A tryptophan on a strand of the DUF3293 domain-containing protein from Leptospira wolffii marks the site considered here, with acidic residues beside it and a helix and a leucine-bearing loop nearby. The binder is a nanobody, numbered sequentially along its chain rather than by an antibody scheme. All structures and binding outcomes are computational predictions, and none comes from an assay.

Target sequence: MNLDLDSDSLRRAYLRTEYITYKPSFSIRVGRTHPGLDEFLSSKGVYSWVFLTAWNPGSILLTLEENKIRNSELIRELGNFESIEGEGKAEDWKEESFLVFGIDLRNALELAKKFGQNAIVFGTYAKPAELVFVSK

Starting nanobody: QGQLVESGGGLVQPGGSLRLSCADAGDTIGTVSTAWYRQAPGKERELVARIRYSGSTKYADFVKGRFTISRDNAKSTLYLQMNSLKPEDTAMYYCARPQPPYPDYYYWGQGTRVTVSA

Here is the predicted structure of the unmutated complex.
Amino acid sequence: MNLDLDSDSLRRAYLRTEYITYKPSFSIRVGRTHPGLDEFLSSKGVYSWVFLTAWNPGSILLTLEENKIRNSELIRELGNFESIEGEGKAEDWKEESFLVFGIDLRNALELAKKFGQNAIVFGTYAKPAELVFVSK
Amino acid sequence: QGQLVESGGGLVQPGGSLRLSCADAGDTIGTVSTAWYRQAPGKERELVARIRYSGSTKYADFVKGRFTISRDNAKSTLYLQMNSLKPEDTAMYYCARPQPPYPDYYYWGQGTRVTVSA
């Protein structure tokens, strides 16, 4: 049973996804601005962010334990970049994730590629959140 | 990627009961929704019941309280308890789950056959 995976289908799915954080609590959607997050960024003196996960590389569903291990590896790779915990979610699935502060787009894409991700959500201060696909 | 394996189908008389099982080797039940679908000969697959990762359930109108979807997270197993079976319930029954981030995509097992005949 094979899915016909194309960039338009992935784009539509990601546009429907809500990206949330737990503490502090933010709700992020592609194509929108987020004033509460902007205030938080300003208070930290940073002006860029990415929403990243190591879960389910290439949209291949892994076990919860495998995904926990992969996210632990992602945290180690983030080094000194500050992050807060969250998840990307829809009605029928969730993926534990991180909102990472102060990382530039190039470094974020390199990490996403290392962890096999199809796309990331990236933003800068006061600008709409962007969906950025990882090149293959 | 985990596999879904259905079991528990068989031949039963009208009014009888069956309990279907779906083993999820991938242990994904807590993070994705799961569902039972069925397909009768010459018909399209149709949803029977869905349990979301949150625990909320939805049933097709034709179920009318006769079937109950449940799961056992410790065994990574989805169940469908089918009571008051009718000949119209004769079909191949599949368990299914989404493949994130796709809302409309289903990963299915091979199915288990249910035959309800007098």
């Amino acid at each position: 049973m094979n899915l016909d995976l194309d960039s338009d289908s992935l784009r539509r799915a990601y546009l429907r996804t809500e990206y949330i954080t737990y503490k502090p609590s933010f709700s992020i959607r592609v194509g929108r601005t987020h004033p509460g997050l902007d205030e938080f960024l300003s208070s930290k003196g940073v002006y860029s962010w990415v929403f990243l996960t190591a879960w389910n590389p290439g949209s291949i569903l892994l076990t919860l334990e495998e995904n926990k291990i992969r996210n632990s590896e992602l945290i180690r790779e983030l080094g000194n970049f500050e992050s807060i915990e969250g998840e990307g979610k829809a009605e029928d699935w969730k993926e534990e994730s991180f909102l990472v502060f102060g990382i530039d787009l190039r470094n974020a894409l390199e990490l996403a590629k290392k962890f096999g991700q199809n796309a990331i959500v990236f933003g800068t201060y006061a600008k709409p959140a962007e969906l950025v696909f990882v090149s293959k | 990627q985990g596999q879904l394996v259905e079991s528990g189908g068989g031949l039963v008389q009208p009014g009888g009961s069956l309990r279907l099982s779906c083993a999820d080797a991938g242990d994904t039940i807590g993070t994705v929704s799961t569902a039972w679908y069925r397909q009768a000969p010459g018909k399209e697959r149709e949803l029977v019941a869905r349990i979301r990762y949150s625990g909320s359930t939805k049933y097709a109108d034709f179920v009318k309280g006769r079937f109950t979807i449940s799961r056992d997270n410790a065994k990574s197993t989805l169940y469908l308890q089918m009571n008051s079976l009718k000949p119209e319930d004769t079909a191949m029954y599949y368990c299914a789950r989404p493949q994130p981030p796709y809302p409309d995509y289903y990963y299915w097992g091979q199915g288990t056959r249910v035959t309800v005949s007098a």

Each mutant is compared with the baseline, the best design up to that point.

The first mutation is Tyr102 to Ser in CDR3, where the tyrosine lies against target Leu5, Ser9 and Leu10. It likely makes the binder neither tighter nor looser, and the baseline stands. Serine touches only Leu5, suggesting that the ring's other contacts add little.

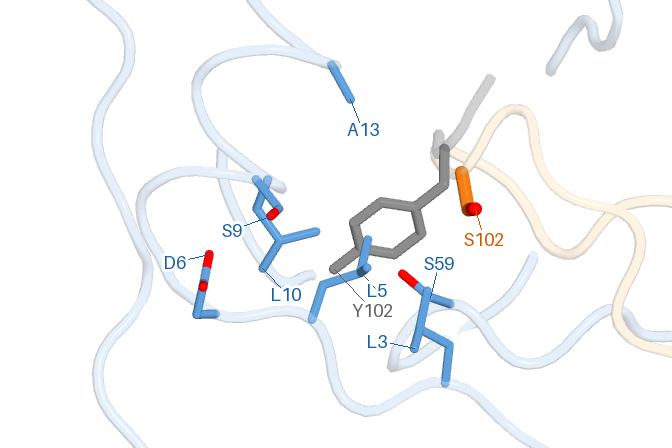
Tyr102 to Ser, with the old side chain gray, the new one orange, and target residues including Leu5, Ser9 and Leu10 blue. In every panel, a dashed line is a polar contact in that particular model; the text counts only contacts that most of the models share.

Arg50 to Lys changes a CDR2 residue that only grazes target Asp92. The mutant is predicted to be a better binder and becomes the baseline. Lysine packs against Asp92 and forms salt bridges with it and target Glu91, while binder Arg52 gives up its bridge to Asp92. The shorter cation probably fits this acidic loop better.

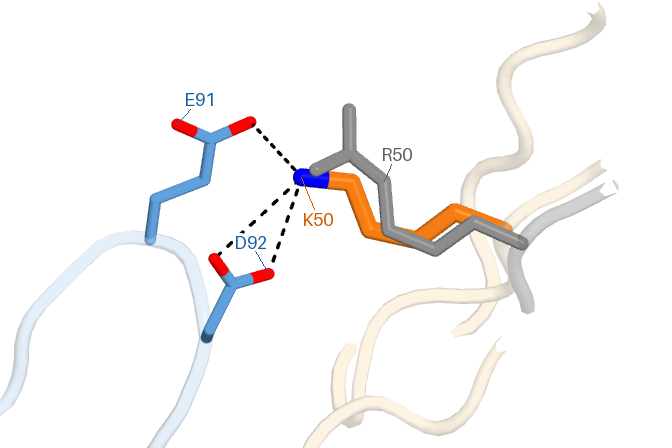
Arg50 to Lys beside target Glu91 and Asp92.

Pro100 to Arg replaces a CDR3 proline that rests on target Leu61 and Trp93 and hydrogen-bonds through its backbone to Ser59. Should it be adopted, the target is expected to be held far more weakly. Arginine gains bonds to target Glu95 and Asn56 but leaves Leu61, and binder Pro101 loses its hydrogen bond to Trp93. The new polar contacts apparently cannot replace proline's compact, rigid fit.

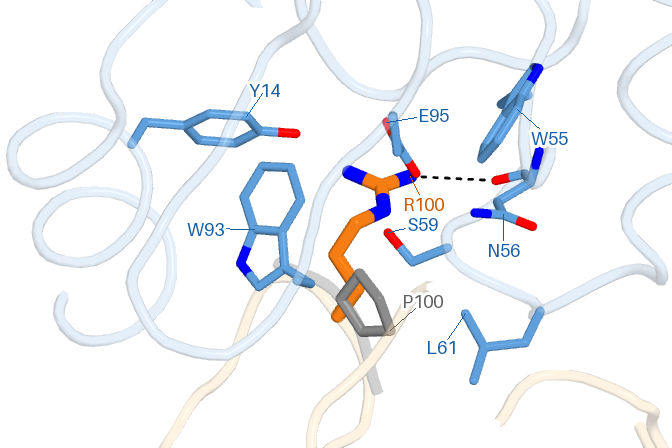
Pro100 to Arg among target Asn56, Leu61, Trp93 and Glu95.

Tyr102 to Pro removes a ring now touching target Ser9 and Leu10. As far as predicted binding goes, it is highly detrimental. Proline meets target Tyr14 instead, and the contacts of binder Pro100 and Pro101 rearrange. A third consecutive proline may distort CDR3.

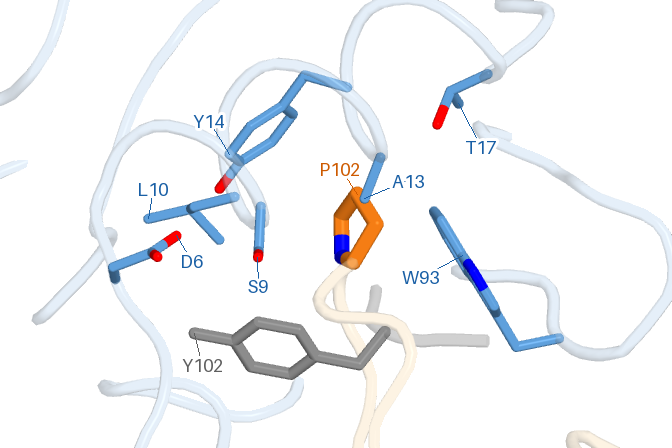
Tyr102 to Pro near target Ser9, Leu10 and Tyr14.

Val32 to Ala trims a CDR1 side chain lying against target Leu61 and Trp93. The substitution reduces computed affinity. Alanine reaches only Leu61, so it probably underfills this hydrophobic space.

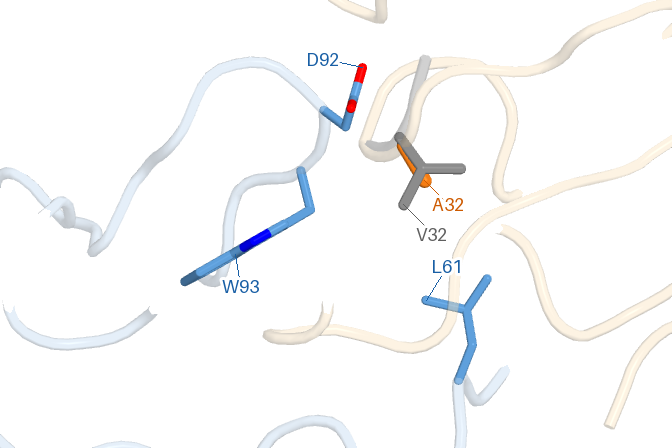
Val32 to Ala with target Leu61 and Trp93.

Lys50 to Ser removes the charge paired with target Glu91 and Asp92. It is a predicted loss for binding. Serine makes no lasting contact, consistent with the salt bridges being useful.

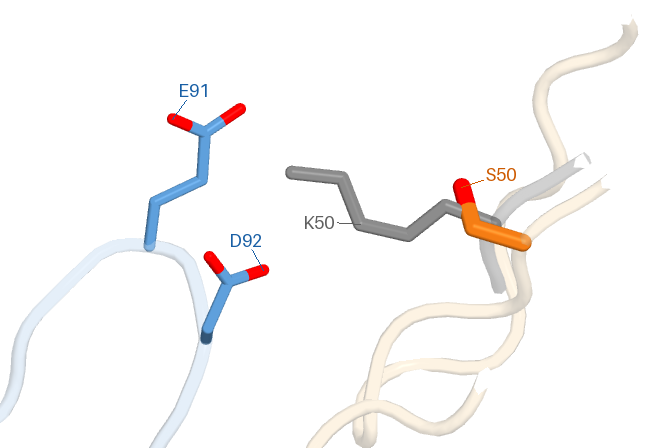
Lys50 to Ser beside target Glu91 and Asp92.

Pro100 to Thr exchanges the ring seated on target Leu61 and Trp93 for a small polar side chain. It likely makes the binder looser than the baseline. Threonine keeps Trp93 and hydrogen-bonds to target Glu95 but, like arginine, leaves Leu61. Proline's packing and backbone restraint again seem worth more than a polar bond.

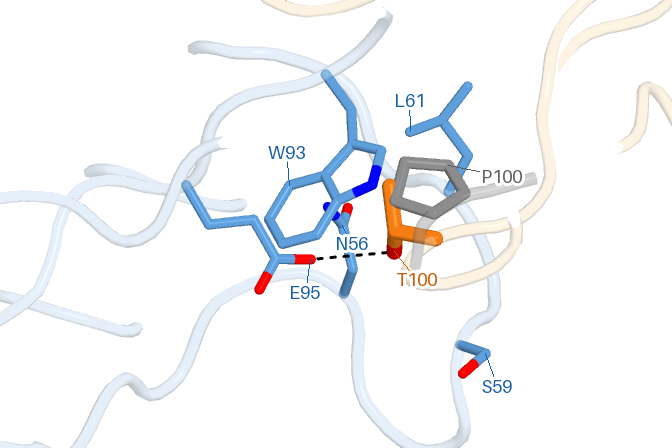
Pro100 to Thr among target Leu61, Trp93 and Glu95.

Tyr53 to Asn alters a CDR2 residue that spans target Glu91 through Lys94 and hydrogen-bonds to the Ala90 backbone. The modelled mutant is a much poorer binder. Asparagine retains only Trp93, and binder Lys50 loses its bridge to Glu91. The long aromatic side chain appears necessary to cover this stretch.

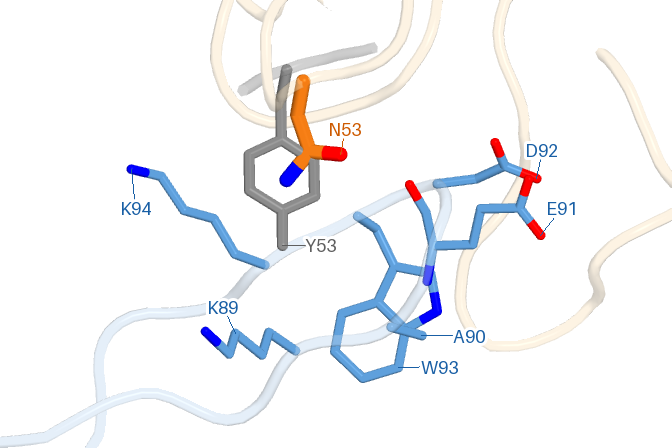
Tyr53 to Asn along target Lys89 through Lys94.

Tyr102 to Lys puts a flexible cation in place of the ring on target Ser9 and Leu10. With this mutation, the target is expected to be held more weakly. Lysine touches only target Leu5, as serine did without penalty, so its own contacts do not explain the decline.

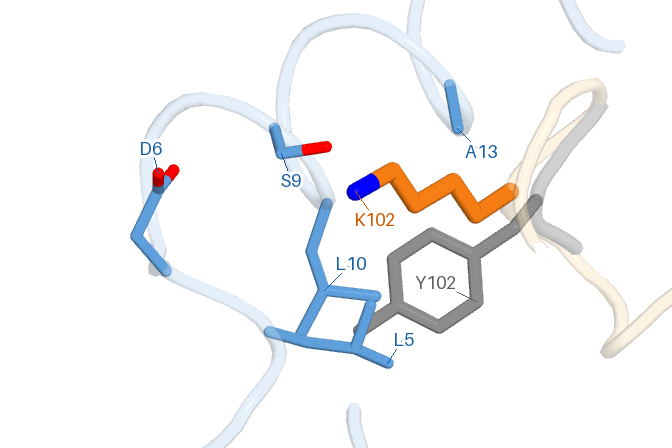
Tyr102 to Lys near target Leu5, Ser9 and Leu10.

Val32 to Lys introduces a charge where valine meets target Leu61 and Trp93. For modelled binding, it is strongly detrimental. Lysine keeps only Leu61, which binder Thr28 no longer touches. A long, charged side chain probably suits this nonpolar space even less than an undersized one.

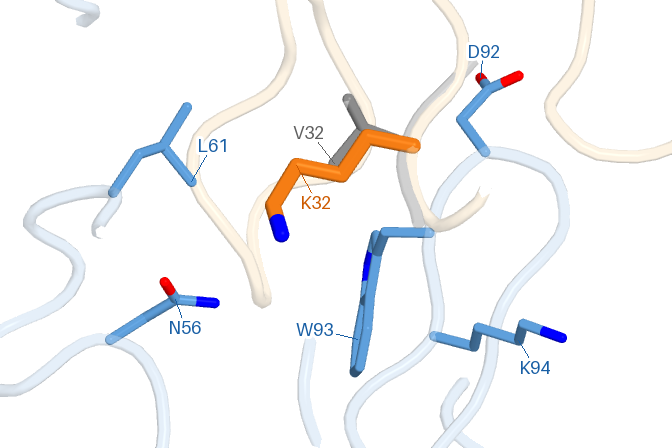
Val32 to Lys with target Leu61 and Trp93.

Asp27 to Trp enlarges a CDR1 residue that just brushes target Leu64. The substitution lowers predicted affinity. Tryptophan finds no stable partner, though so small a change in contacts leaves the cause unclear.

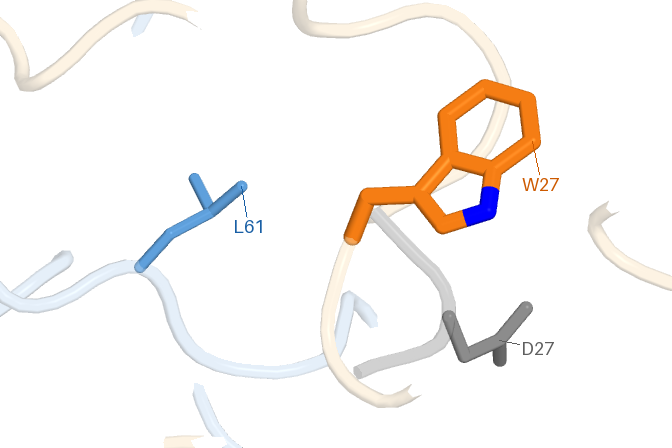
Asp27 to Trp near target Leu61, with the old binder laid onto the new pose.

Pro101 to Tyr replaces a CDR3 residue that contacts target Leu10, Ala13, Tyr14 and Trp93, with a backbone hydrogen bond to Trp93. It is a predicted gain for binding and joins Lys50 in the baseline. Tyrosine loses that bond but keeps the packing, reaches target Ser59 and hydrogen-bonds to Glu95. Binder Gly26 and Asp27 also engage target Leu64. The larger ring probably fills the space between helix and strand more fully.

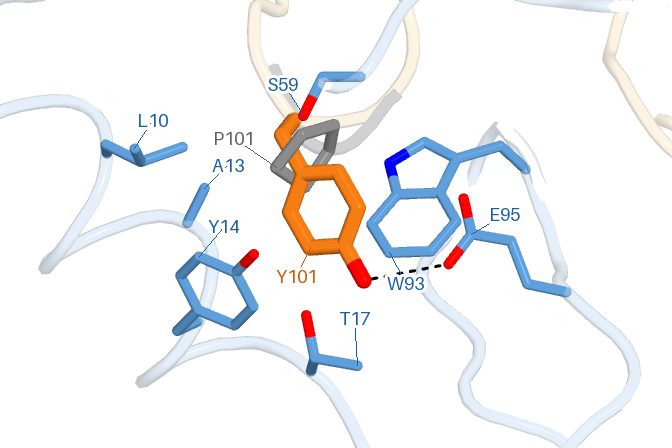
Pro101 to Tyr among target Leu10, Ala13, Tyr14, Trp93 and Glu95.

Tyr105 to Phe removes the hydroxyl from a CDR3 residue with no persistent target contact. It likely leaves binding about as tight as before and is not kept. Phenylalanine touches target Leu5, apparently too peripheral a contact to matter.

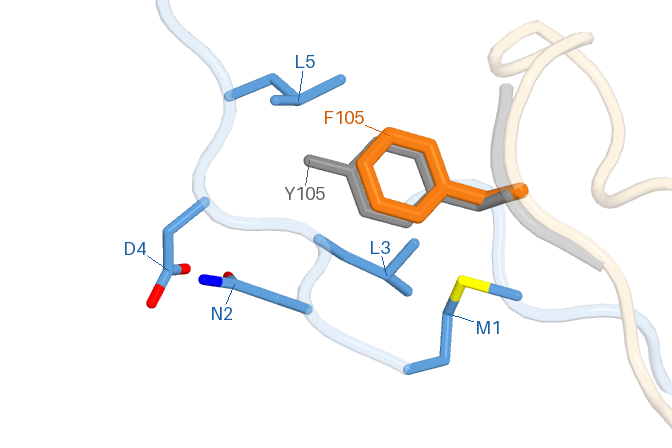
Tyr105 to Phe near target Met1 through Leu5.

Ser33 to Tyr changes a CDR1 residue that hydrogen-bonds to both the backbone and side chain of target Asp92. The mutant is predicted to be a far poorer binder. Tyrosine still lies against Asp92, but only the bond between backbones survives. Serine's small size probably places its hydroxyl where tyrosine's cannot go.

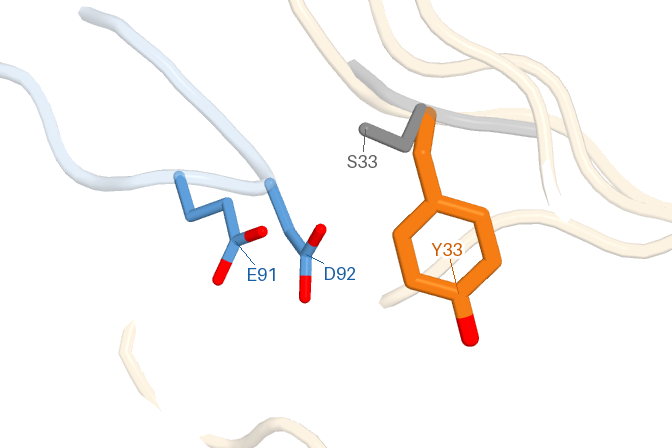
Ser33 to Tyr beside target Glu91 and Asp92.

Thr31 to Arg replaces a CDR1 residue that sits against target Trp55 and Lys94 and pairs with the Lys94 backbone. Should it be adopted, the target is expected to be held much more weakly. Arginine trades all of these contacts for target Leu64, which binder Gly26 and Asp27 release. Losing the backbone pairing with the strand is a likely cause.

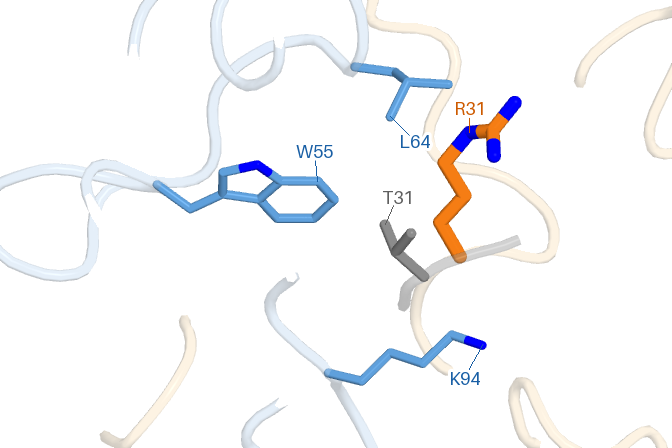
Thr31 to Arg with target Trp55, Leu64 and Lys94.

Lys50 to Ser recurs on the baseline containing Tyr101, where lysine bridges only to target Asp92. It is detrimental to computed binding. Serine again holds no contact, suggesting that the Asp92 bridge matters even without Glu91.

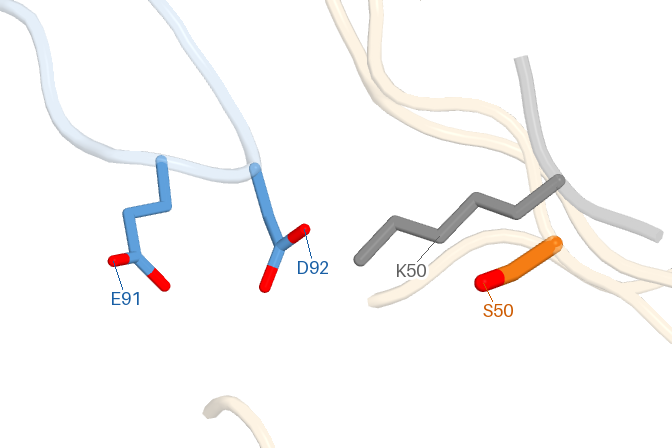
Lys50 to Ser next to target Glu91 and Asp92.

Tyr102 to Arg replaces a ring that now rests on target Leu5, Leu10 and Ser59. The substitution enhances predicted affinity and enters the baseline. Arginine stays against Ser59 and hydrogen-bonds to the target Gly58 backbone, while binder Gln99, Pro100 and Tyr101 gain contacts with target Leu61, Asn56 and Thr17, respectively. Since lysine fared worse here, the guanidinium's reach and hydrogen bonding may matter more than charge, although lysine was tested before Tyr101 was present.

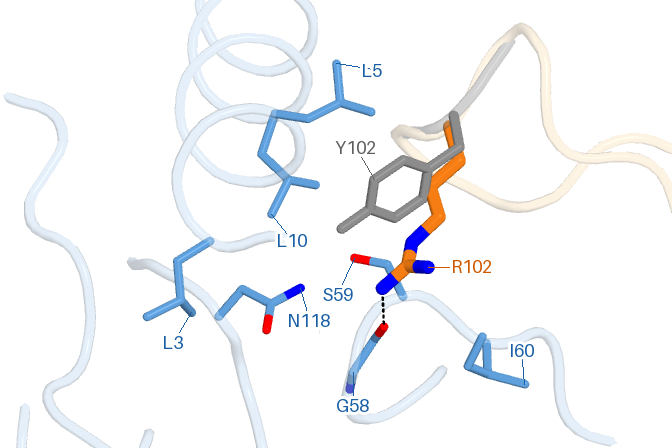
Tyr102 to Arg near target Leu5, Leu10, Gly58 and Ser59.

Asp27 to Leu swaps the aspartate now lying against target Leu64 for a nonpolar residue. It is a large predicted loss for binding. Leucine keeps no contact, binder Gly26 loses its backbone bond to Leu64, and binder Thr28 leaves target Leu61. Aspartate may support the shape of this part of CDR1, which would also fit the tryptophan result.

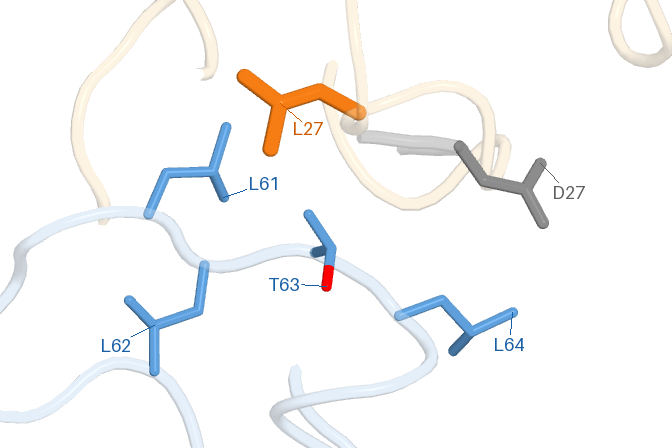
Asp27 to Leu along target Leu61 through Leu64.

The best design combines Arg50 to Lys, Pro101 to Tyr and Tyr102 to Arg. It is predicted to bind far better than the starting nanobody, with a confidently modelled interface.

Final nanobody: QGQLVESGGGLVQPGGSLRLSCADAGDTIGTVSTAWYRQAPGKERELVAKIRYSGSTKYADFVKGRFTISRDNAKSTLYLQMNSLKPEDTAMYYCARPQPYRPDYYYWGQGTRVTVSA

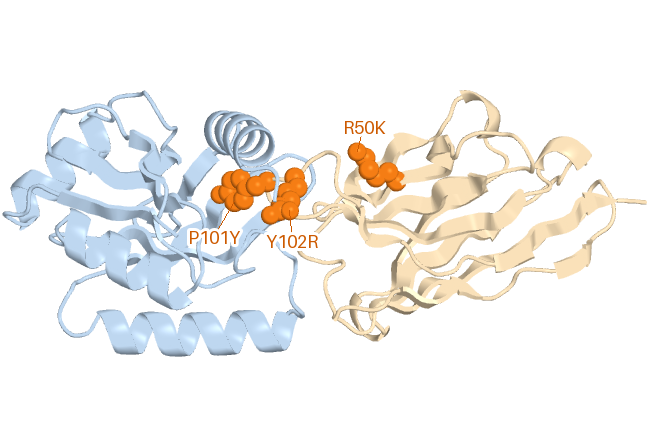
The final complex, with the target pale blue, the binder pale orange, and the side chains that differ from the start as orange spheres.

The predictions favor a binder that grips target Ala90 through Lys94 and covers Trp93 and Leu61. On the binder, this means Thr31 for backbone pairing, a small hydroxyl at 33 for target Asp92, lysine at 50 for the acidic loop, and tyrosine at 53 to lie along it. The hydrophobic patch is best served by compact nonpolar residues, binder Val32 and Pro100. Tyrosine is favored at 101 against the target helix, where its hydrogen-bond partner in the final model is target Tyr19. Alongside it, arginine is favored at 102 to reach target Gly58, and aspartate at 27 beside target Leu64.

The predictions disfavor long cations at binder positions 31, 32 and 100, bulk at 33, shortened side chains at 32, 50 and 53, hydrophobic residues at 27, and proline or lysine at 102. Contacts near the target's N-terminus appear to offer little, and a new polar bond at 100 does not make up for losing the proline.